# Editing a nanobody against an Ada metal-binding domain

The surface this nanobody covers combines an acidic N-terminal stretch, hydrophobic helical patches and a short strand. It belongs to an Ada DNA repair metal-binding domain-containing protein from Alphaproteobacteria.

Target: MHLDDDRLYAGLLERDAVLAGAALVCVTSTGIFCRLTCPARKPKRENCRFEPSVEACVAAGFRACKRCHPEGWQAGAQIFSPLAGSGSASASNP

Starting nanobody: QVQLQESGGGSVQAGGSLRLSCVASGSTYIFNVMDWYRQAPGKQRELVAGINDGGTTKYGDFVKGRFTISRDNAKNTVYLQMDSLKPEDTAVYYCAALQLRSRGNASLYWGHGTQVTVSS

Predicted structure:
Amino acid sequence: MHLDDDRLYAGLLERDAVLAGAALVCVTSTGIFCRLTCPARKPKRENCRFEPSVEACVAAGFRACKRCHPEGWQAGAQIFSPLAGSGSASASNP
Amino acid sequence: QVQLQESGGGSVQAGGSLRLSCVASGSTYIFNVMDWYRQAPGKQRELVAGINDGGTTKYGDFVKGRFTISRDNAKNTVYLQMDSLKPEDTAVYYCAALQLRSRGNASLYWGHGTQVTVSS
Repeated sequence: MHLDDDRLYAGLLERDAVLAGAALVCVTSTGIFCRLTCPARKPKRENCRFEPSVEACVAAGFRACKRCHPEGWQAGAQIFSPLAGSGSASASNP
Repeated sequence: QVQLQESGGGSVQAGGSLRLSCVASGSTYIFNVMDWYRQAPGKQRELVAGINDGGTTKYGDFVKGRFTISRDNAKNTVYLQMDSLKPEDTAVYYCAALQLRSRGNASLYWGHGTQVTVSS
């Protein structure tokens, strides 16, 4: 059992708010994806696939949970502003 | 290359306090989730505390209010204030930063560890 997956799965079981912006869970047995804080019944570990974005979940063929509405989920900073100047007026594109 | 470096470990008598620091270097970015883990000889690593970029915290059950995790995003640093230390807290303490890789793989970046020794 991988230590990294253990952190995410333990957080899923506990609805760990620290992880709210870290990942989504794709539930392979149901075909839905959820926020880690979703109030619904917790899936078995072997049915969990953790993904970094809504786009990754959708690309993998999962649909949004109707209880936690993960389609509006915002990733927390893994990297805050990796292109800090890219969106600034300094680019001044004509 | 992101590097995590712990400091602040050492020896203290039971009931004492230590403050650990972990500085992330080699990146202009902060991590969403940063954790402290510990590992005593012959035991598995266990989560001590975690904190996210918004300041939400979580503690292992054994902490019982004795430790406080905090972070300073401007310094890319996470701290662990450890009070009321017990001999059972003797371990190597590791800073970790959680990164989710593509296709559902998660990984932790790990520091080198700092020794904490609590004598009775």

All structures and binding effects are computed, with a model scoring each interface, and none is measured. Numbering is sequential along each chain, and residues are the binder's unless marked as the target's. Each candidate is built on and compared with the parent, the best design so far.

## Asn32→Asp/Gly104→Arg

What does adding two charges do? The candidate is far inferior by the score and has no reliable pose. In the parent, Asn32 (CDR1) hydrogen-bonds to target Gly21's backbone, and Gly104 (CDR3) pairs backbones with target Phe50. Either edit could disturb these bonds.

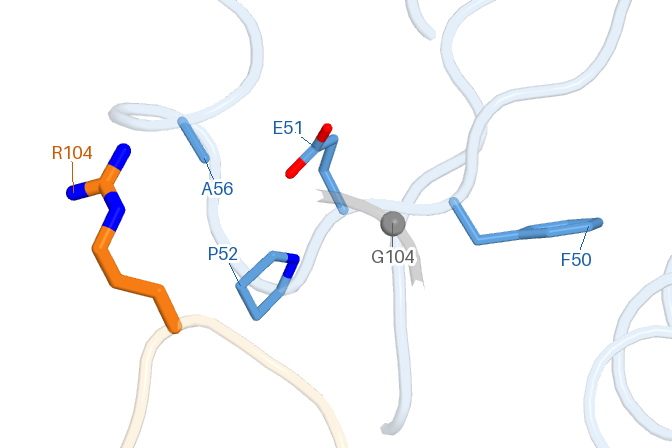
Gly104→Arg overlaid near target Phe50, Glu51 and Pro52, with old side chains gray, new ones orange and target residues blue. Only one of the repeated predictions is pictured each time, with dashes for its possible hydrogen bonds; a bond that most other predictions lack is treated as absent in the text.

## Gln99→Leu/Asn105→Trp

Can CDR3 take two hydrophobic residues? This pair is far inferior, with no dependable placement. Gln99 has no lasting contact and Asn105 only grazes target Phe50, so the contacts don't explain the loss.

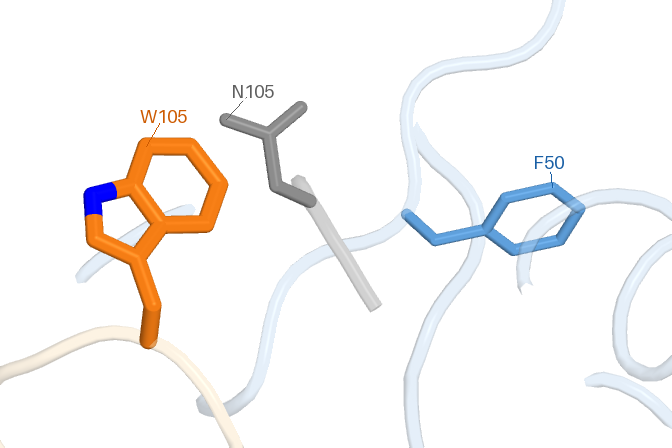
Asn105→Trp overlaid beside target Phe50.

## Asp35→Glu/Asn52→Tyr

How do larger residues fare in CDR1 and CDR2? They prove far inferior, and the pose becomes uncertain. Asp35 forms a salt bridge with target Arg7, while Asn52 bonds to the backbone of target Ala17 and Val18. Both interactions may need a short side chain.

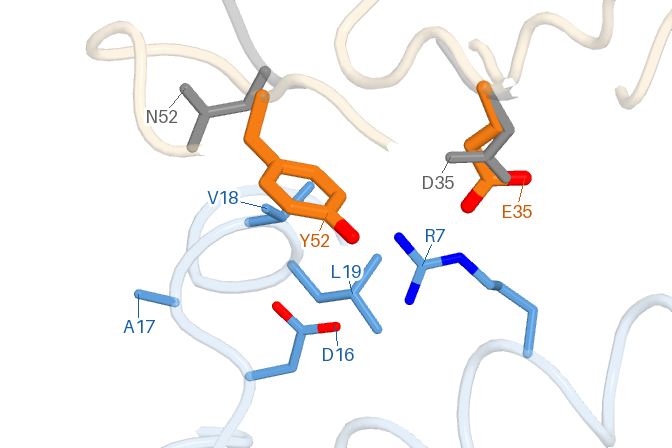
Asp35→Glu/Asn52→Tyr overlaid near target Arg7, Ala17 and Val18.

## Ile30→Phe/Val33→Ser/Gly104→Trp

What about two aromatics and a serine? By the score they are far inferior, without a trustworthy pose. The parent rests Ile30 on target Ala77 and Val33 on target Val18 and Leu19. Serine probably suits that hydrophobic patch poorly, though either aromatic could also be responsible.

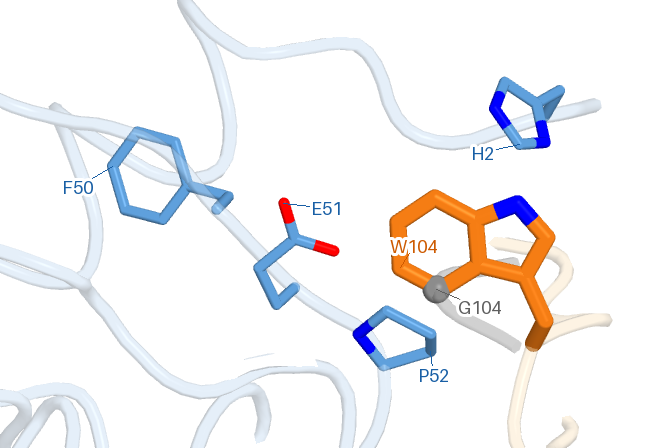
Gly104→Trp near target Phe50, Glu51 and Pro52.

## Tyr29→Met/Leu100→Ala

What follows from trimming two side chains? The candidate is inferior. Met29 loses tyrosine's contact with target Ile79. Leu100 lies against target Ala23, Phe50, Glu51 and Pro52, whereas alanine reaches only Pro52, suggesting a cost in hydrophobic packing.

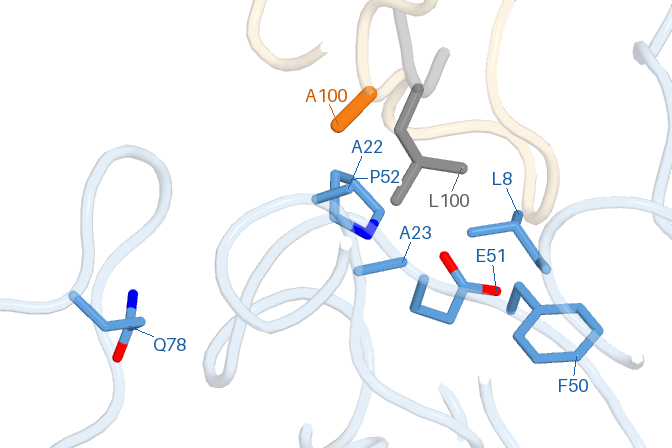
Leu100→Ala near target Ala23, Phe50 and Pro52.

## Asp35→Asn/Arg101→Trp/Arg103→Lys

What if two charges go and a third is reshaped? The result is far inferior, and no pose is convincing. Both arginines merely brush the target, so losing Asp35's salt bridge to target Arg7 is a plausible, unisolated cause.

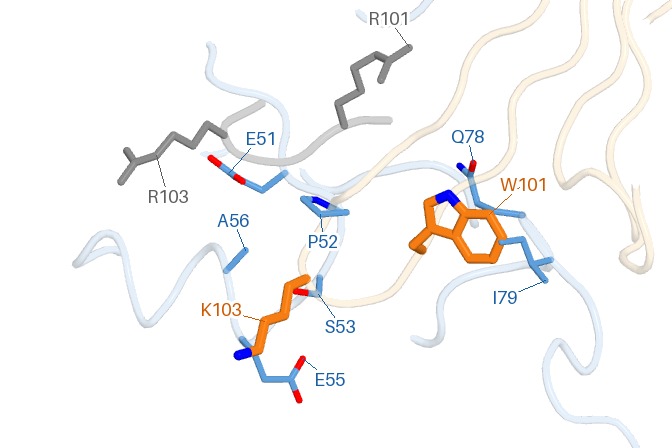
Arg101→Trp/Arg103→Lys overlaid near target Glu51, Pro52 and Glu55.

## Gly50→Ser/Arg103→Gly

How does adding a hydroxyl and removing an arginine fare? The candidate is superior by the score and becomes the parent. In a shifted pose, Ser50 (CDR2) hydrogen-bonds to target Arg7 and presses on target Val18, both scarcely touched by glycine. Gly103 gains a backbone hydrogen bond to target Glu51, perhaps helped by its flexibility.

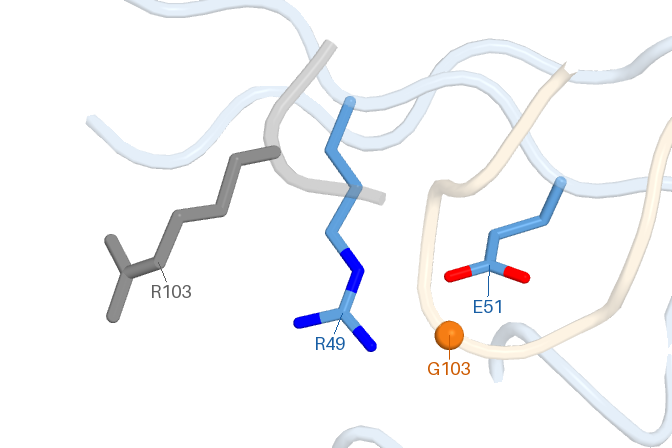
Arg103→Gly near target Arg49 and Glu51, with the old binder overlaid.

## Ser50→Leu/Asn52→Gln/Gly104→Arg

Is there room for three larger residues? This candidate is far inferior and cannot be placed reliably. Leucine lacks the hydroxyl that bonds to target Arg7, and glutamine may overshoot target Val18's backbone. Arginine's share, where Gly104 bonds to target Glu51, is unknown.

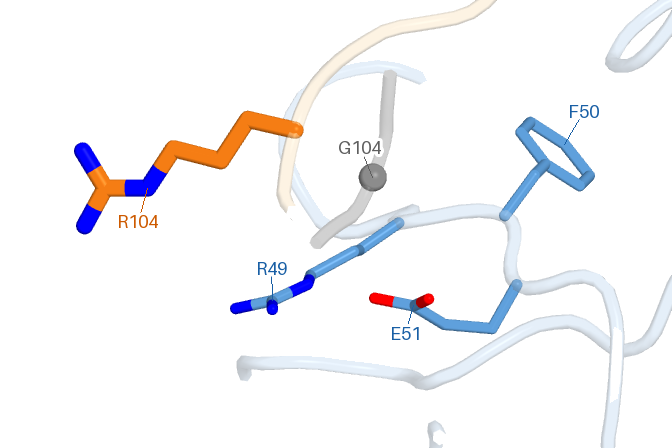
Gly104→Arg overlaid near target Arg49, Phe50 and Glu51.

## Ser102→Pro/Asn105→Arg

What do proline and arginine bring to CDR3? The pair is superior and carries forward. Pro102 nestles against target Pro52 and Ala56, which serine only skims, and its ring may also stiffen the loop. Arg105 adds just a faint contact with target Phe50, while Leu100 stops packing there.

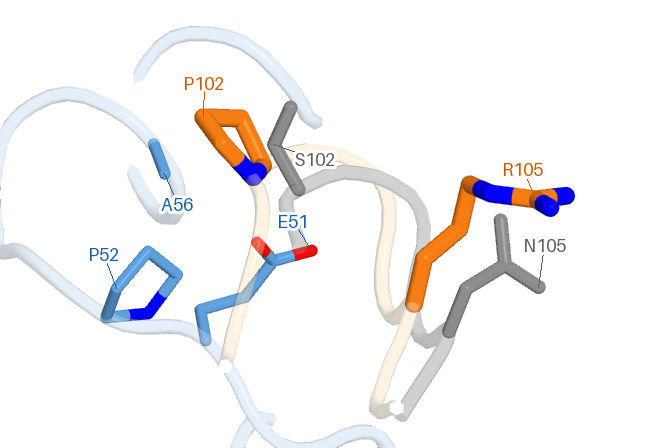
Ser102→Pro/Asn105→Arg with target Glu51, Pro52 and Ala56.

## Ser50→Asn/Ala106→Ser/Leu108→Phe

How do two polar residues and an aromatic compare? They are inferior by the score. Ser106 gains a hydrogen bond to target Asp5, and Phe108 keeps leucine's contact with target Asp4. However, Asn50 loses the bond to target Arg7 and Lys58 its salt bridge to target Glu14, which may outweigh the gain.

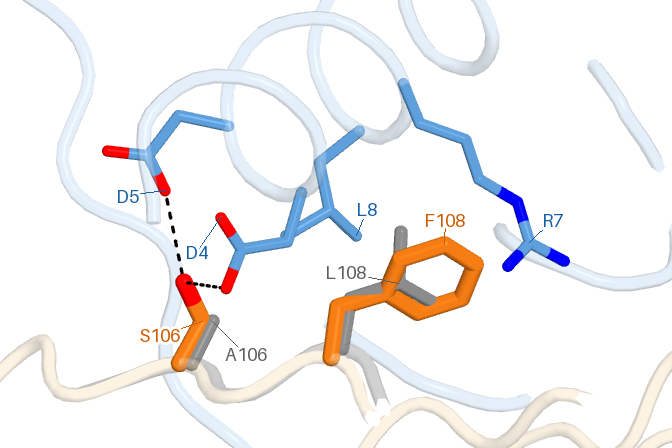
Ala106→Ser/Leu108→Phe near target Asp4, Asp5 and Arg7.

## Pro102→Trp/Gly104→Phe

Do two aromatics suit this loop? The candidate comes out inferior, in a shifted pose. Trp102 keeps target Ala56 but trades target Pro52 for Ala59, and Phe104 loses glycine's backbone bond to target Glu51. The rings may fit this surface less closely.

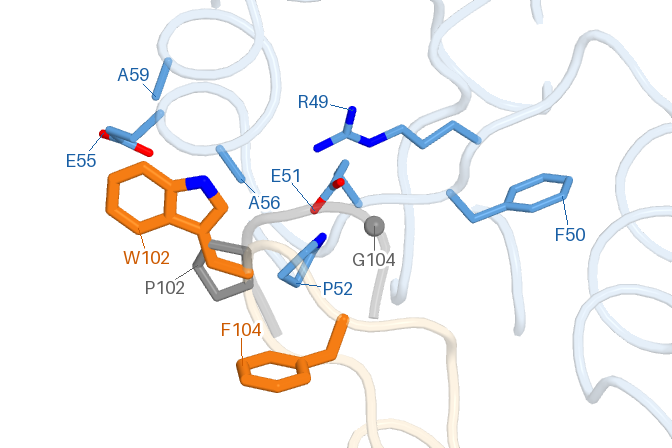
Pro102→Trp/Gly104→Phe near target Glu51, Pro52, Ala56 and Ala59.

## Gly54→Asp/Pro102→Phe/Gly103→Val

What happens when two glycines and the proline go? The result is far inferior. Phe102 only grazes target Pro52, Val103 loses the bond to target Glu51, and Asp54 (CDR2) finds no stable partner. The shifted binder gains CDR1 backbone bonds to target Ile79 and Ser81, apparently too little compensation.

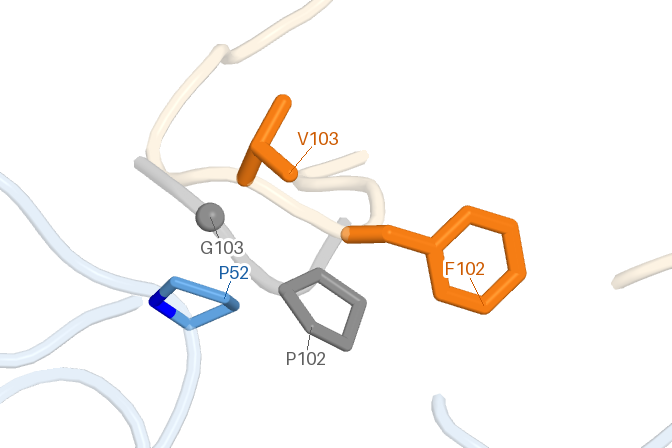
Pro102→Phe/Gly103→Val near target Pro52, with the old binder overlaid.

## Lys58→Gly/Gly104→Arg/Ser107→Thr

How does removing a charge from CDR2 and adding one to CDR3 fare, alongside a threonine? The candidate is superior and becomes the parent. It gives up Lys58's salt bridges to target Glu14 and Asp16 and Gly104's bond to target Glu51, and Arg104 only brushes target Phe50.

The gain may come from the shifted pose: Thr107 rests on target Met1, Ala106's backbone bonds to target Asp4 and Asp5, and Val33 packs against target Leu19. Arg104 also appears in two far inferior candidates, so its effect may depend on the surrounding sequence.

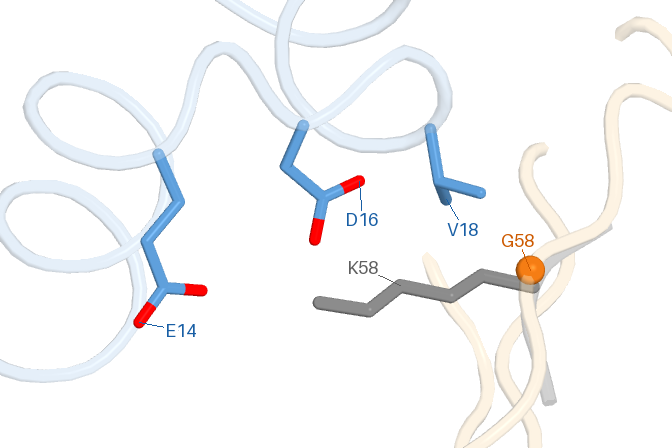
Lys58→Gly near target Glu14, Asp16 and Val18.

## Gly54→Asp/Thr107→Ile

What about an acid in CDR2 and a more hydrophobic residue in CDR3? By the score, this pair is far inferior. Ile107 still touches target Met1, but Asp54 loses glycine's faint contact with target Gly76, and the shifted pose separates Pro102 from target Ala56. These small changes hardly explain so large a drop.

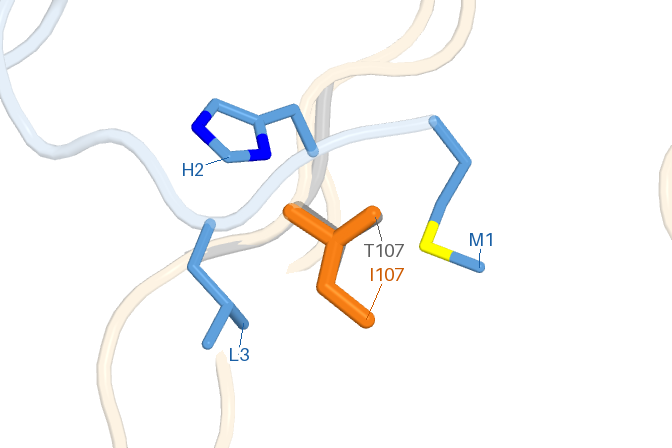
Thr107→Ile near target Met1, His2 and Leu3, with the old binder overlaid.

## Leu100→Phe/Gly103→Lys

How do a ring and a positive charge fare in CDR3? They are far inferior. Phe100 touches more of the target than leucine, including Leu8 and Phe50. Yet Lys103 loses the bond to target Glu51, Pro102 loses its packing, and Ala106 unpairs from target Asp4. The added bulk may displace the loop.

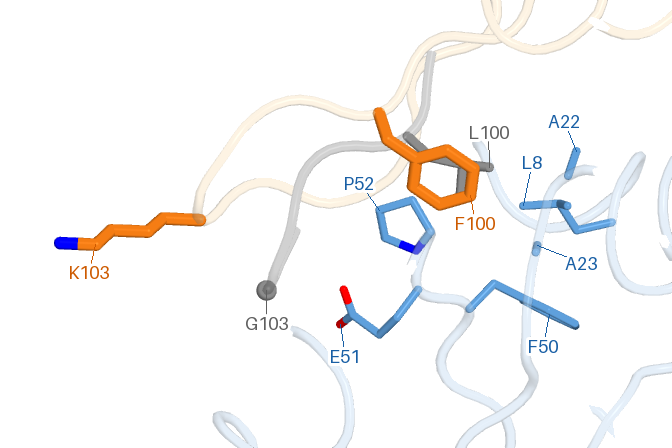
Leu100→Phe/Gly103→Lys near target Phe50, Glu51 and Pro52, with the old binder overlaid.

## Leu100→His/Leu108→Phe

Can rings replace two CDR3 leucines? The candidate is far inferior and adopts a different pose. His100 hydrogen-bonds to target Ala22 and Gln78, and Phe108 moves from grazing target Met1 to packing against target Asp4 and Arg7. These contacts seem to come at the expense of the parent's arrangement.

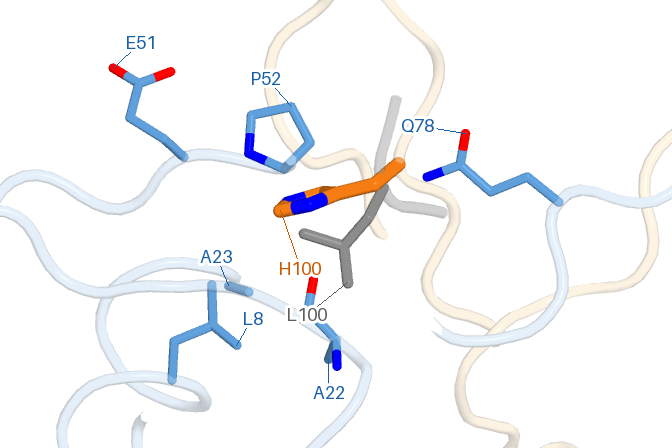
Leu100→His near target Ala22, Pro52 and Gln78, with the old binder overlaid.

## Gly54→Asn/Tyr109→Asp

What do an amide and an acid do here? They are inferior by the score. Neither holds a target contact, and as the pose shifts, target Met1 loses both Tyr109 and Thr107. Aspartate is probably a poor partner for methionine's hydrophobic side chain.

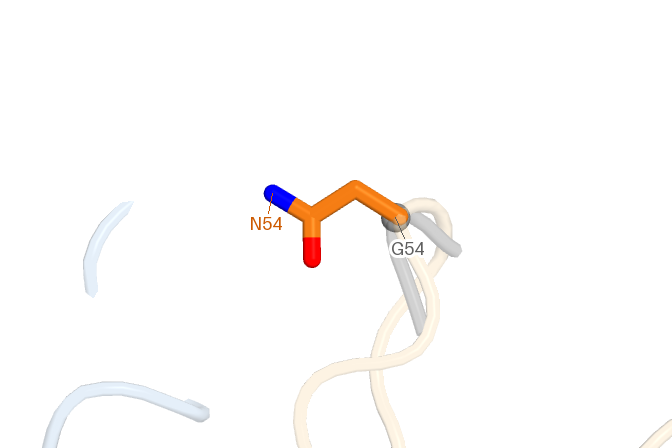
Gly54→Asn with the old binder overlaid and no target residue close enough to draw.

## What this target wants

The best design carries Gly50→Ser/Lys58→Gly/Ser102→Pro/Arg103→Gly/Gly104→Arg/Asn105→Arg/Ser107→Thr. It is far superior to the start by the score, with a confidently predicted interface.

Final nanobody: QVQLQESGGGSVQAGGSLRLSCVASGSTYIFNVMDWYRQAPGKQRELVASINDGGTTGYGDFVKGRFTISRDNAKNTVYLQMDSLKPEDTAVYYCAALQLRPGRRATLYWGHGTQVTVSS

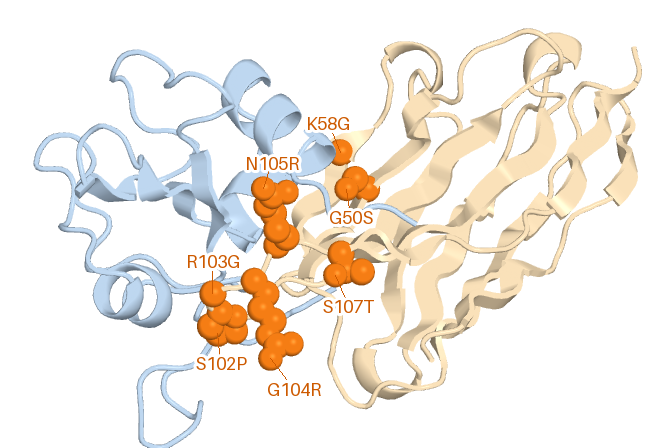
The final complex, with the target pale blue, the binder pale orange and changed side chains as orange spheres.

The predictions favor surrounding target Arg7 with a short acid, Asp35, and the hydroxyls of Tyr37 and Ser50. The patch around target Val18 takes compact residues: Val33, Thr56 and the backbone-bonding Asn52.

In CDR3, they favor aliphatic packing, with Leu98 on target Leu8, Leu100 on target Ala22 and Pro52, and Pro102 on target Pro52 and Ala56. Gly103 bonds through its backbone to target Glu51, as Ala106 does to target Asp4 and Asp5. Thr107 and Tyr109 cover target Met1.

Every candidate combines edits, so single-position lessons remain inferences. The predictions argue against replacing binder Asp35, Asn52, Gly54 or Leu100, enlarging Ser50 or Gly103, and placing aromatics at binder positions 102, 104 or 108.